A phenylalanine lies on the face of a β-sheet, offering a binder a nonpolar ring to pack against among more polar neighbours. It belongs to our target, a DUF4783 domain-containing protein from Bacteroidales. We start from a 78-residue minibinder with two helices joined by a long loop, and compare each trial with the running best. However plausible they seem, all structures and binding effects here are computed, not measured.

Target sequence: MYNFLKITCLLLPLLVCGRLSAQSQNPERLDVFTPISKYIVSGDAECLSAWFDENLDLSVIAQEGNASRNQAKRIIKAFFSSYTPRDFTITHTAEKANMKYALGNLSAGGENFTVTIFITTKGDGYKIQQFKIEKM

Starting binder: SIIEVIEDIIEILMKEYLALRKEQLKYGYDFNNDDDDDDDDSEEEKKKKRIARRIRAIMKIVIKLIKILVILKSLLSQ

Predicted structure:
Amino acid sequence: MYNFLKITCLLLPLLVCGRLSAQSQNPERLDVFTPISKYIVSGDAECLSAWFDENLDLSVIAQEGNASRNQAKRIIKAFFSSYTPRDFTITHTAEKANMKYALGNLSAGGENFTVTIFITTKGDGYKIQQFKIEKM
Amino acid sequence: SIIEVIEDIIEILMKEYLALRKEQLKYGYDFNNDDDDDDDDSEEEKKKKRIARRIRAIMKIVIKLIKILVILKSLLSQ
């Protein structure tokens, strides 16, 4: 009986995690910007770049242009290496049709930045079309 | 409502942005391309620069509209 209760306690967290993993409904905006925010504040360019489209409008400080996903990953990784993220807070979000927008404040390397993220639906998922980091 | 008008303007601007991005992609990848000293650019280079300038102008407007939209929604929710 007590062993059965211990097994239930272990399985219960998995069921809760499963429900949170089926996360596309209530927090569709949270599903999109929550993981992206986590990767920004942790400086995880690899995981962040999985959200990039094959090519995107990239802007990092004063340098901008059309970049491939891999080029954007390398550039963002270099940015995180030069400016270690400390905090990232989304301040504004908006959604219309198949488009999602976020503006956020990034504290990194003792500097403050505004981050702009523009996402569209592509196929059955969401992809970042624009990623902009500009100094406040 | 004014909110719906602003949202419609943002949608129109972002559809224009996506169309310009489609045109920009014909020229390939150009991030960190430091070729701005040549005043005698080809017609193709001039067109690339015009497209890039329009994209940035649109995004400046959209960012301002998003900030206004969030303020208006906040005021109406009180």
């Amino acid at each position: 009986m007590y062993n059965f209760l211990k097994i239930t306690c272990l399985l219960l967290p998995l069921l809760v995690c499963g429900r949170l993993s089926a996360q596309s409904q209530n927090p569709e905006r949270l599903d999109v910007f929550t993981p992206i925010s986590k990767y920004i504040v942790s400086g995880d360019a690899e995981c962040l770049s999985a959200w990039f489209d094959e090519n995107l409008d990239l802007s990092v400080i004063a340098q901008e242009g059309n970049a491939s996903r891999n080029q954007a990953k390398r550039i963002i990784k270099a940015f995180f290496s030069s400016y270690t993220p400390r905090d990232f807070t989304i301040t504004h979000t908006a959604e219309k049709a198949n488009m999602k927008y976020a503006l956020g404040n990034l504290s990194a390397g003792g500097e403050n930045f505004t981050v702009t993220i523009f996402i569209t639906t592509k196929g059955d998922g969401y992809k970042i079309q624009q990623f902009k980091i500009e100094k406040m | 409502s004014i909110i719906e008008v602003i949202e419609d303007i943002i949608e129109i601007l972002m559809k224009e942005y996506l169309a310009l991005r489609k045109e920009q992609l014909k020229y390939g990848y150009d991030f960190n391309n430091d070729d701005d000293d040549d005043d005698d650019d080809s017609e193709e280079e001039k067109k690339k620069k015009r497209i890039a300038r329009r994209i940035r102008a649109i995004m400046k407007i959209v960012i301002k509209l998003i900030k206004i939209l969030v303020i208006l929604k906040s005021l109406l929710s009180q």

We begin with Y29F in the binder's loop, where Tyr29 rests on the target's Asn55 and Asn66. For this variant, binding probably deteriorates. Phenylalanine keeps those partners and adds Ala67 and Ser68, so the contacts do not explain the loss. The starting design stays.

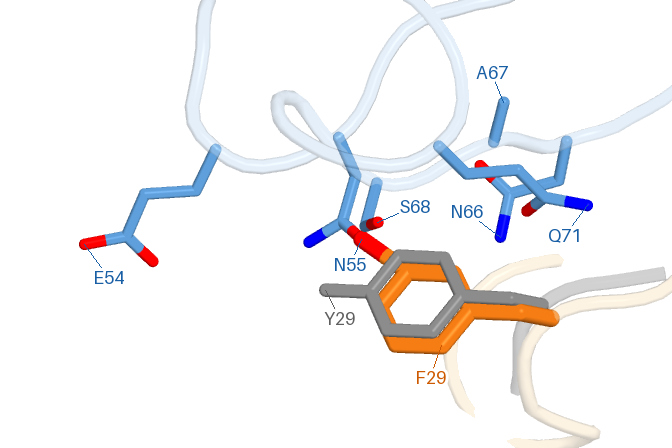
Y29F near the target's Asn55 and Asn66, with the old side chain gray, the new one orange and target residues blue. The close-ups each come from a single predicted structure, whose polar contacts are dashed; the text goes by what most predictions agree on, which may be fewer bonds.

I63M alters the second helix, where Ile63 touches the target's Leu103. Should the binder carry it, predicted affinity falls. Methionine reaches the target's Thr116 and Lys132 instead, and the binder shifts. Its Lys67 gains a salt bridge to target Glu134, but its Tyr17 and Arg21 leave target Asp57, which may be the greater cost. The edit is dropped.

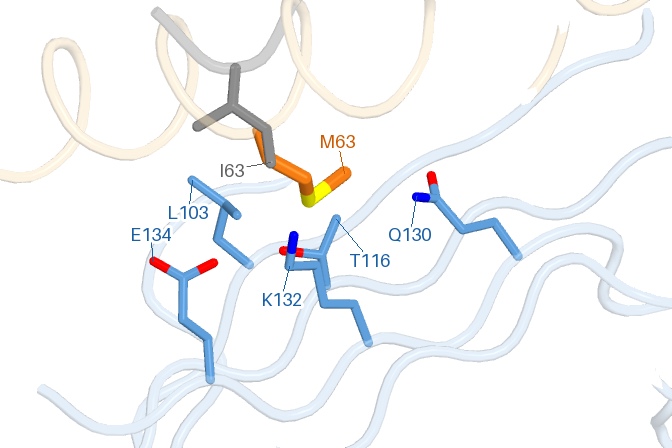
I63M with the target's Leu103, Thr116 and Lys132.

I66M+K67R changes neighbours on that helix: Ile66 lies against the target's Tyr101 and Leu103, and Lys67 against its His92 and Leu103. In this variant, modelled recognition is poorer than in the running best. The complex cannot be placed reliably, leaving no contacts to interpret, and neither edit is kept.

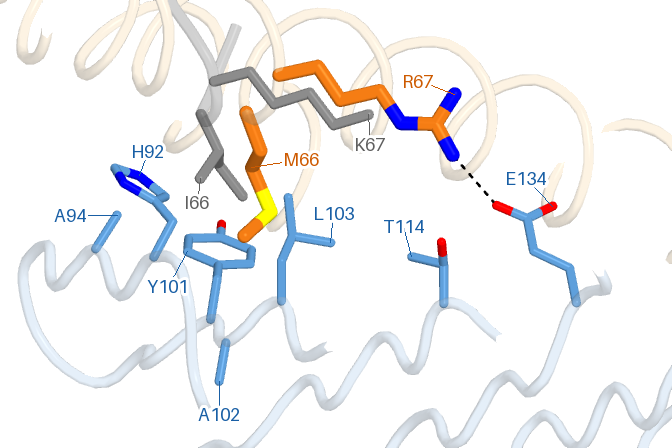
I66M+K67R with the target's His92, Tyr101 and Leu103.

D30T+I66W replaces the same isoleucine along with the loop's Asp30, whose backbone hydrogen-bonds to that of target Asn66. Introducing the pair decreases predicted affinity, and it is discarded. Again no dependable arrangement emerges. Longer side chains may fit badly at binder position 66, though neither trial isolates that change.

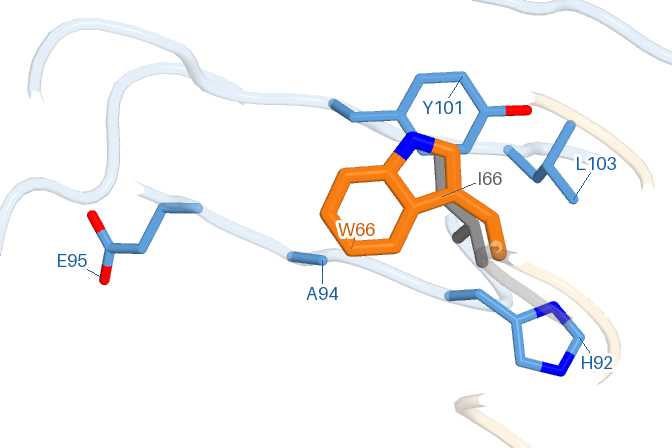
I66W with the target's His92, Tyr101 and Leu103.

Y17W lies in the first helix, where Tyr17 hydrogen-bonds to the target's Asp57 and touches its Phe118, the ring we began with. When it is applied, contact with the target should strengthen greatly. Tryptophan gives up the hydrogen bond and spreads over the target's Asp57, Gln129 and Gln130, while binder Leu18 settles against target Met99 and Thr120. The broader ring probably covers this surface better, since polar side chains also have carbon atoms to pack against. Y17W is carried forward.

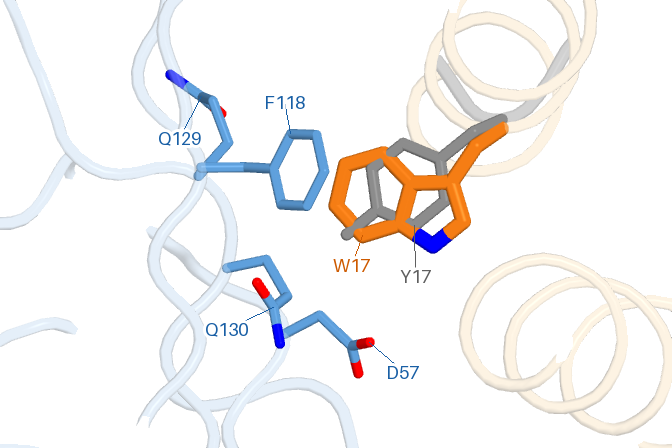
Y17W with the target's Asp57, Phe118, Gln129 and Gln130.

Y29R+F31H changes the loop. Tyr29 now hydrogen-bonds to target Asn55, while Phe31 nestles among the target's Leu58, Glu64, Gly65, Ala67 and Ile75 and pairs its backbone with Asn66. For this variant, binding probably deteriorates sharply. Neither new residue holds a steady contact, and binder Trp17 loses target Asp57 and Gln130. More polar side chains seem to release the loop's anchor, and both are rejected.

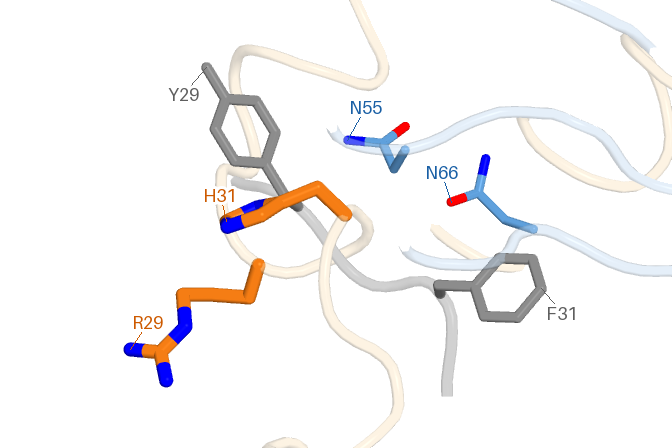
Y29R+F31H near the target's Asn55 and Asn66, with the old binder overlaid on the new pose.

R21M+R56K replaces an arginine in each helix. Arg21 lies along the target's Leu56 and Asp57 and hydrogen-bonds to its Asn66; Arg56 forms a salt bridge with its Glu64. Should the binder carry both, predicted affinity falls steeply. Lysine preserves the bridge, whereas methionine keeps the packing but loses the hydrogen bond. The missing polar tip at position 21 is therefore the likelier cause, and the arginines stay.

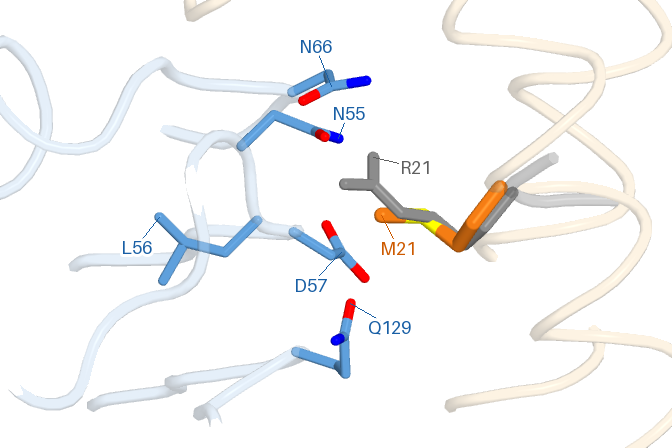
R21M with the target's Leu56, Asp57 and Asn66.

L25D+M59K puts charges in place of Leu25, which touches target Asn55, and Met59, which touches target Phe118 and Gln130. In this variant, computed recognition is far poorer than in the running best. Aspartate hydrogen-bonds to Asn55, and lysine bridges to the target's Asp57 and Glu64 but leaves Phe118. These new bonds may not repay the lost nonpolar packing and the cost of stripping water from charges. The pair is dropped.

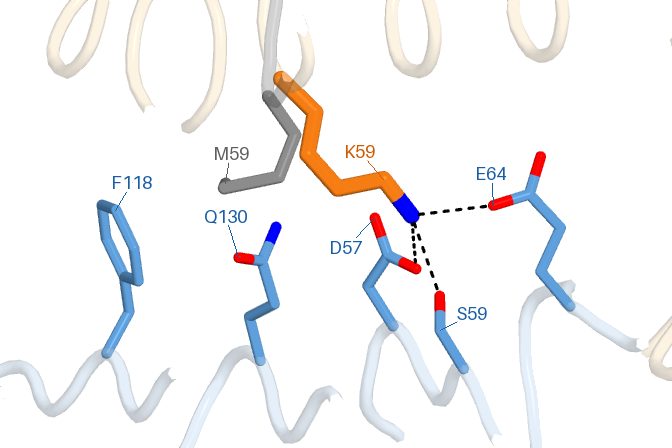
M59K with the target's Asp57, Glu64, Phe118 and Gln130.

I55F enlarges a second-helix residue that only grazes target Asp57. Introducing it decreases predicted affinity, so Ile55 stays. The ring does pack against Asp57; it may shield that charge from water, but the contacts offer no clear explanation.

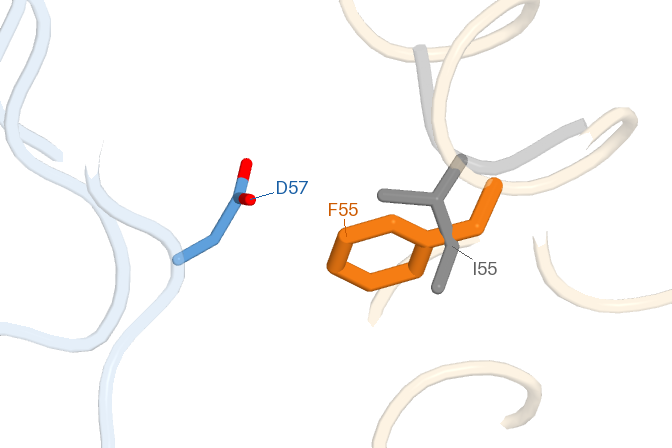
I55F beside the target's Asp57.

E7D+S74K changes Glu7 in the first helix and Ser74 in the second, neither of which touches the target consistently. When both are applied, contact should strengthen. Asp7 forms a salt bridge with target Lys96, replacing the one from binder Glu11. Lys74 lies against target His92 and hydrogen-bonds to the backbone of Thr91. The binder shifts, bringing its Trp17 onto target Phe118. Either new attachment could supply the gain, and both edits join Y17W in the running best.

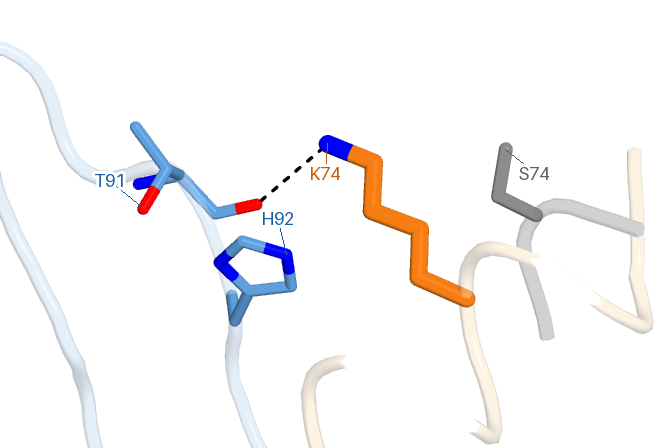
S74K with the target's Thr91 and His92, the old binder superimposed on the new pose.

D30P+F31V returns to the loop. Asp30 now merely brushes the target, while Phe31 contacts its Leu58, Gln63, Glu64, Gly65 and Ile75. For this variant, binding probably persists about unchanged. Proline is equally peripheral; valine loses Leu58 but retains Ile75 and the backbone bond to target Asn66. A ring thus seems dispensable here, although the pair is not adopted.

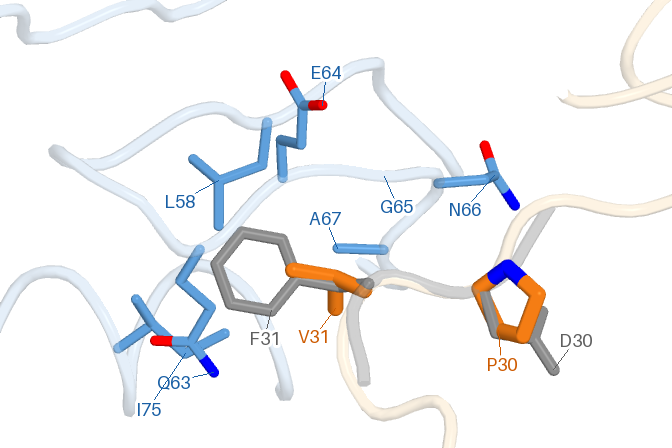
D30P+F31V with the target's Leu58, Asn66 and Ile75.

N33L+I63Y replaces the loop's Asn33, which has no lasting target partner, and Ile63, now against target Gln130. Should the binder carry both, predicted affinity holds roughly steady. Leucine remains unengaged, while tyrosine hydrogen-bonds to the target's Thr116 and Glu134. Those bonds may simply replace bonds to water, and binder Met14 also loses target Lys100. The running best stands.

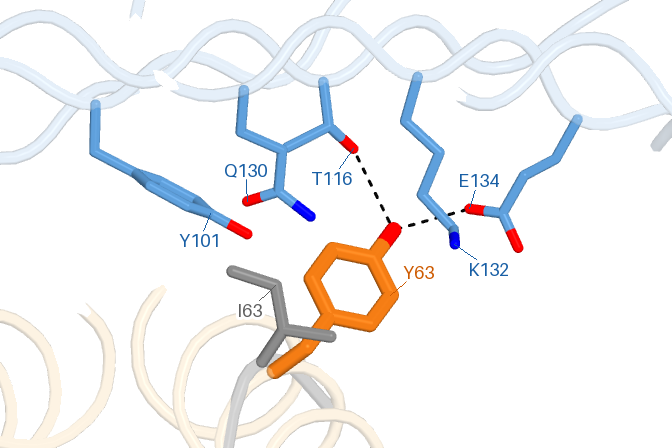
I63Y with the target's Thr116, Lys132 and Glu134, the old binder overlaid on the new pose.

F31L+V70I alters Phe31, beside the target's Leu58 and Ile75, and second-helix Val70, on its His92 and Tyr101. In this variant, modelled recognition is poorer than in the running best. Both residues keep their partners, with leucine adding target Ala67 and isoleucine target Ala94. The contacts do not account for the decline, and neither edit is retained.

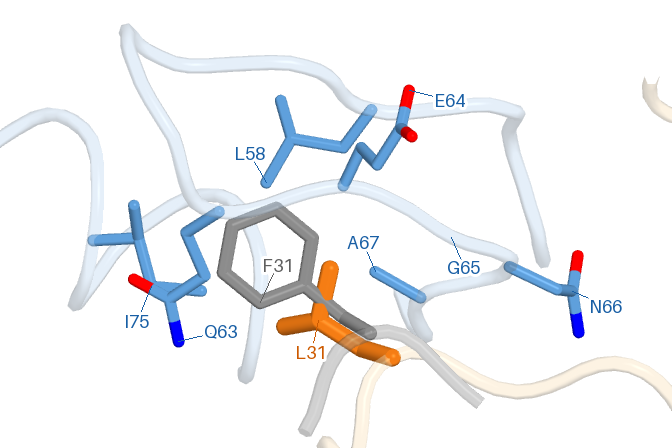
F31L with the target's Leu58, Ala67 and Ile75.

M14W replaces a first-helix methionine that lies among the target's Lys96, Met99, Lys100 and Phe118. Introducing it decreases predicted affinity. Tryptophan keeps Met99 and Phe118 but exchanges the lysines for Thr120 and Gln129, and the salt bridge to Lys96 passes from binder Asp7 to Asp8. A flexible chain probably fits here better than a rigid ring, so Met14 stays.

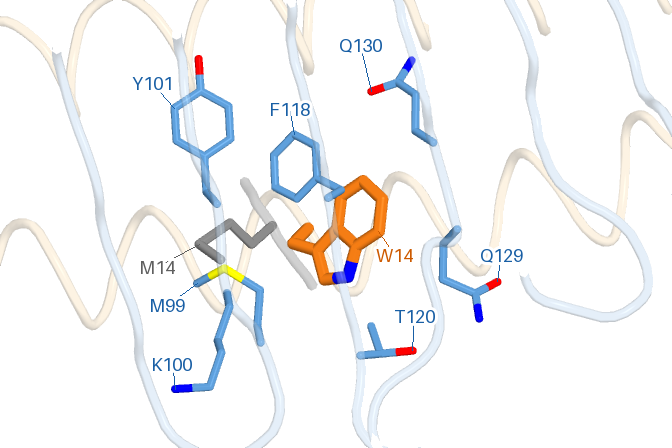
M14W with the target's Met99, Phe118, Thr120 and Gln129.

I10L+F31Y changes first-helix Ile10, which skims target Ala94, and Phe31, seated by target Leu58 and Ile75. When both are applied, contact should remain much the same. Each new residue reproduces the old contacts, and the added hydroxyl finds no partner, which may explain the tie. Neither is carried forward.

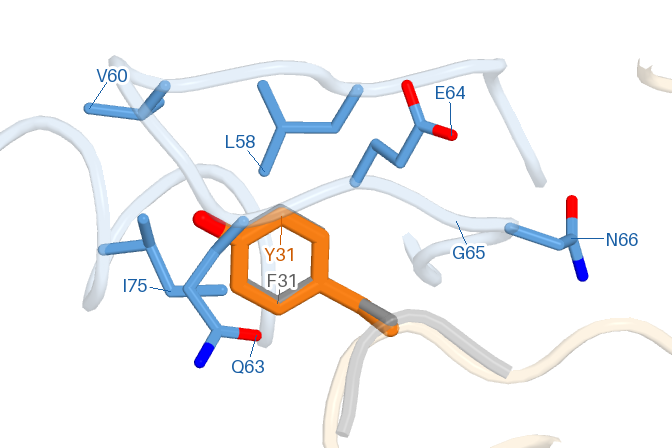
F31Y with the target's Leu58, Gln63 and Ile75.

L18E+K67Y replaces Leu18, which covers the target's Met99, Phe118 and Thr120, and Lys67, which touches its Leu103 and bridges to its Glu134. For this variant, binding probably deteriorates. Glutamate hydrogen-bonds to target Asn98 but leaves Phe118 and Thr120, tyrosine cannot keep the bridge, and the binder shifts. Either lost packing or lost charge pairing could be responsible, and both edits are dropped.

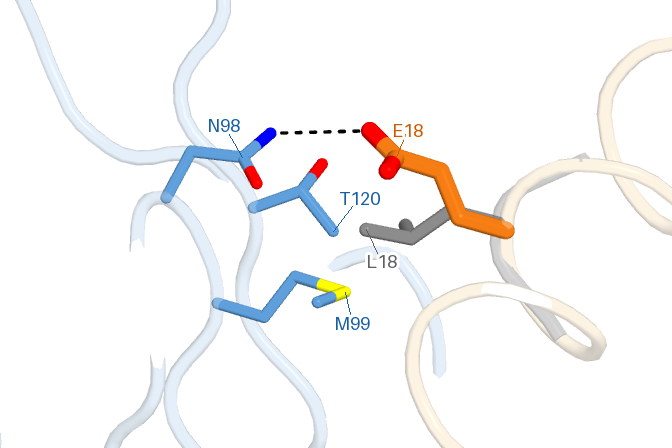
L18E with the target's Asn98, Met99 and Thr120, the old binder superimposed on the new pose.

R21K+F31Y alters Phe31 in its usual seat and Arg21, which hydrogen-bonds to target Asn66 and the backbone of Asn55. Should the binder carry both, predicted affinity holds about steady. Tyrosine keeps the ring's contacts, while lysine retains the Asn55 bond and trades Asn66 for target Gln129. Unlike methionine, it still offers a charged hydrogen-bond donor, which may be what matters. The running best is unchanged.

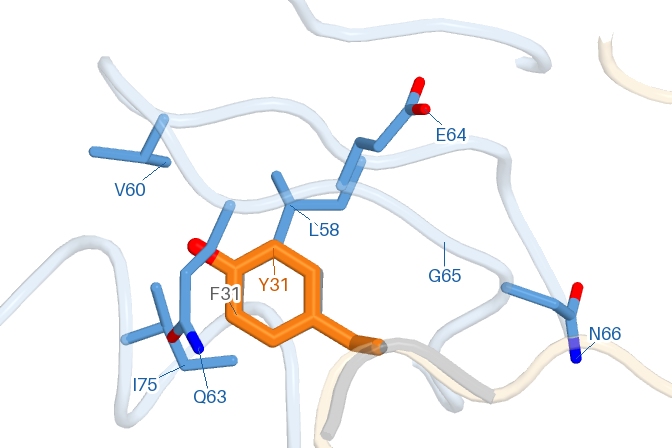
F31Y with the target's Leu58, Asn66 and Ile75.

Y29W+F31Y enlarges both loop rings. Tyr29 now touches the target's Glu64 and Gly65, and its backbone, like that of Phe31, bonds to target Asn66. In this variant, computed recognition about equals that of the running best. Tryptophan loses the packing, and Tyr31 adds a hydrogen bond to the backbone of target Gln63. Both bonds to Asn66 survive and may hold the loop in place. The pair is not adopted.

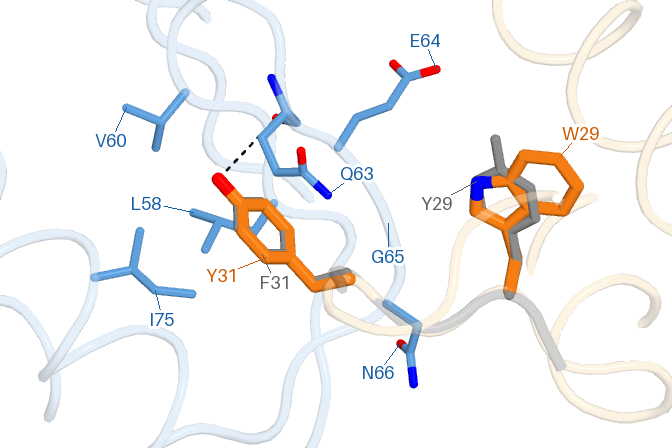
Y29W+F31Y with the target's Gln63, Glu64, Gly65 and Asn66.

I66A shortens Ile66, which now rests on target Tyr101. When it is applied, contact should weaken. Alanine touches the target's Tyr101 and Leu103, but the binder shifts and its Leu18 leaves target Phe118. Isoleucine may act as a spacer that sets how the helices lie on the sheet, and it stays.

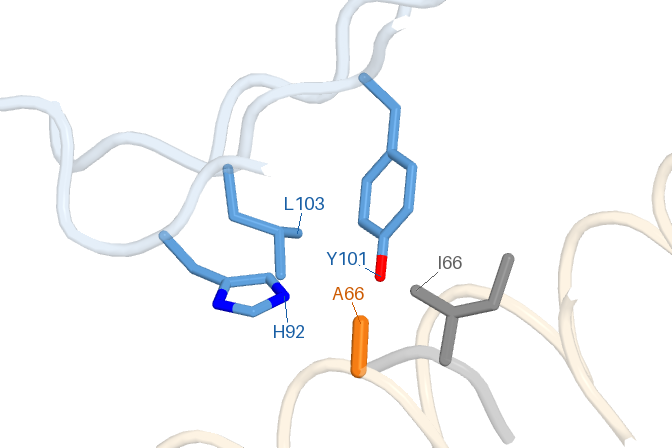
I66A with the target's His92, Tyr101 and Leu103, the old binder overlaid on the new pose.

The overall best is E7D+Y17W+S74K, with a confidently modelled interface and binding predicted to be far better than at the start.

Final binder: SIIEVIDDIIEILMKEWLALRKEQLKYGYDFNNDDDDDDDDSEEEKKKKRIARRIRAIMKIVIKLIKILVILKKLLSQ

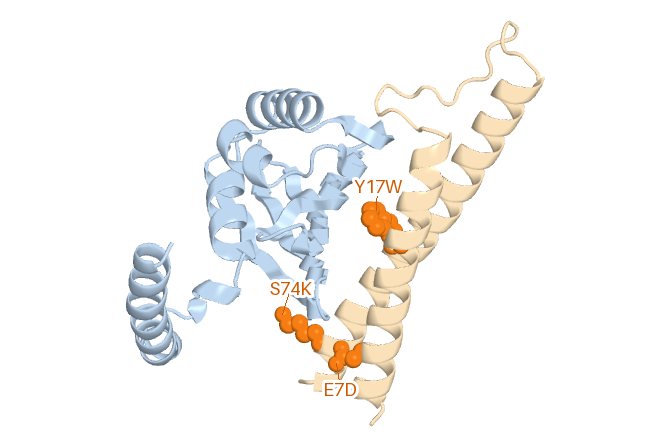
The final complex, with the target pale blue, the binder pale orange and the side chains that differ from the start as orange spheres.

What does this target want? The predictions favor nonpolar cover around its Phe118 and Met99, supplied by the binder's Met14, Leu18 and Trp17, whose broad ring also spans target Asp57, Gln129 and Gln130. They favor a positively charged hydrogen-bond donor at binder position 21, and a loop whose backbone pairs with target Asn66, with phenylalanine, tyrosine or valine at position 31 beside target Ile75. On the second helix, Ile66 and Val70 suit target Tyr101. Around this core, binder Asp7 pairs with target Lys96, Arg56 with Glu64 and Lys67 with Glu134, while Lys74 reaches the backbone of Thr91.

The predictions disfavor tryptophan at binder position 14, phenylalanine at 29 or 55, methionine at 63 and alanine at 66. With less certainty, because the edits came in pairs, they also disfavor longer side chains at 66, histidine at 31 and charges in place of Leu18, Leu25, Tyr29 or Met59.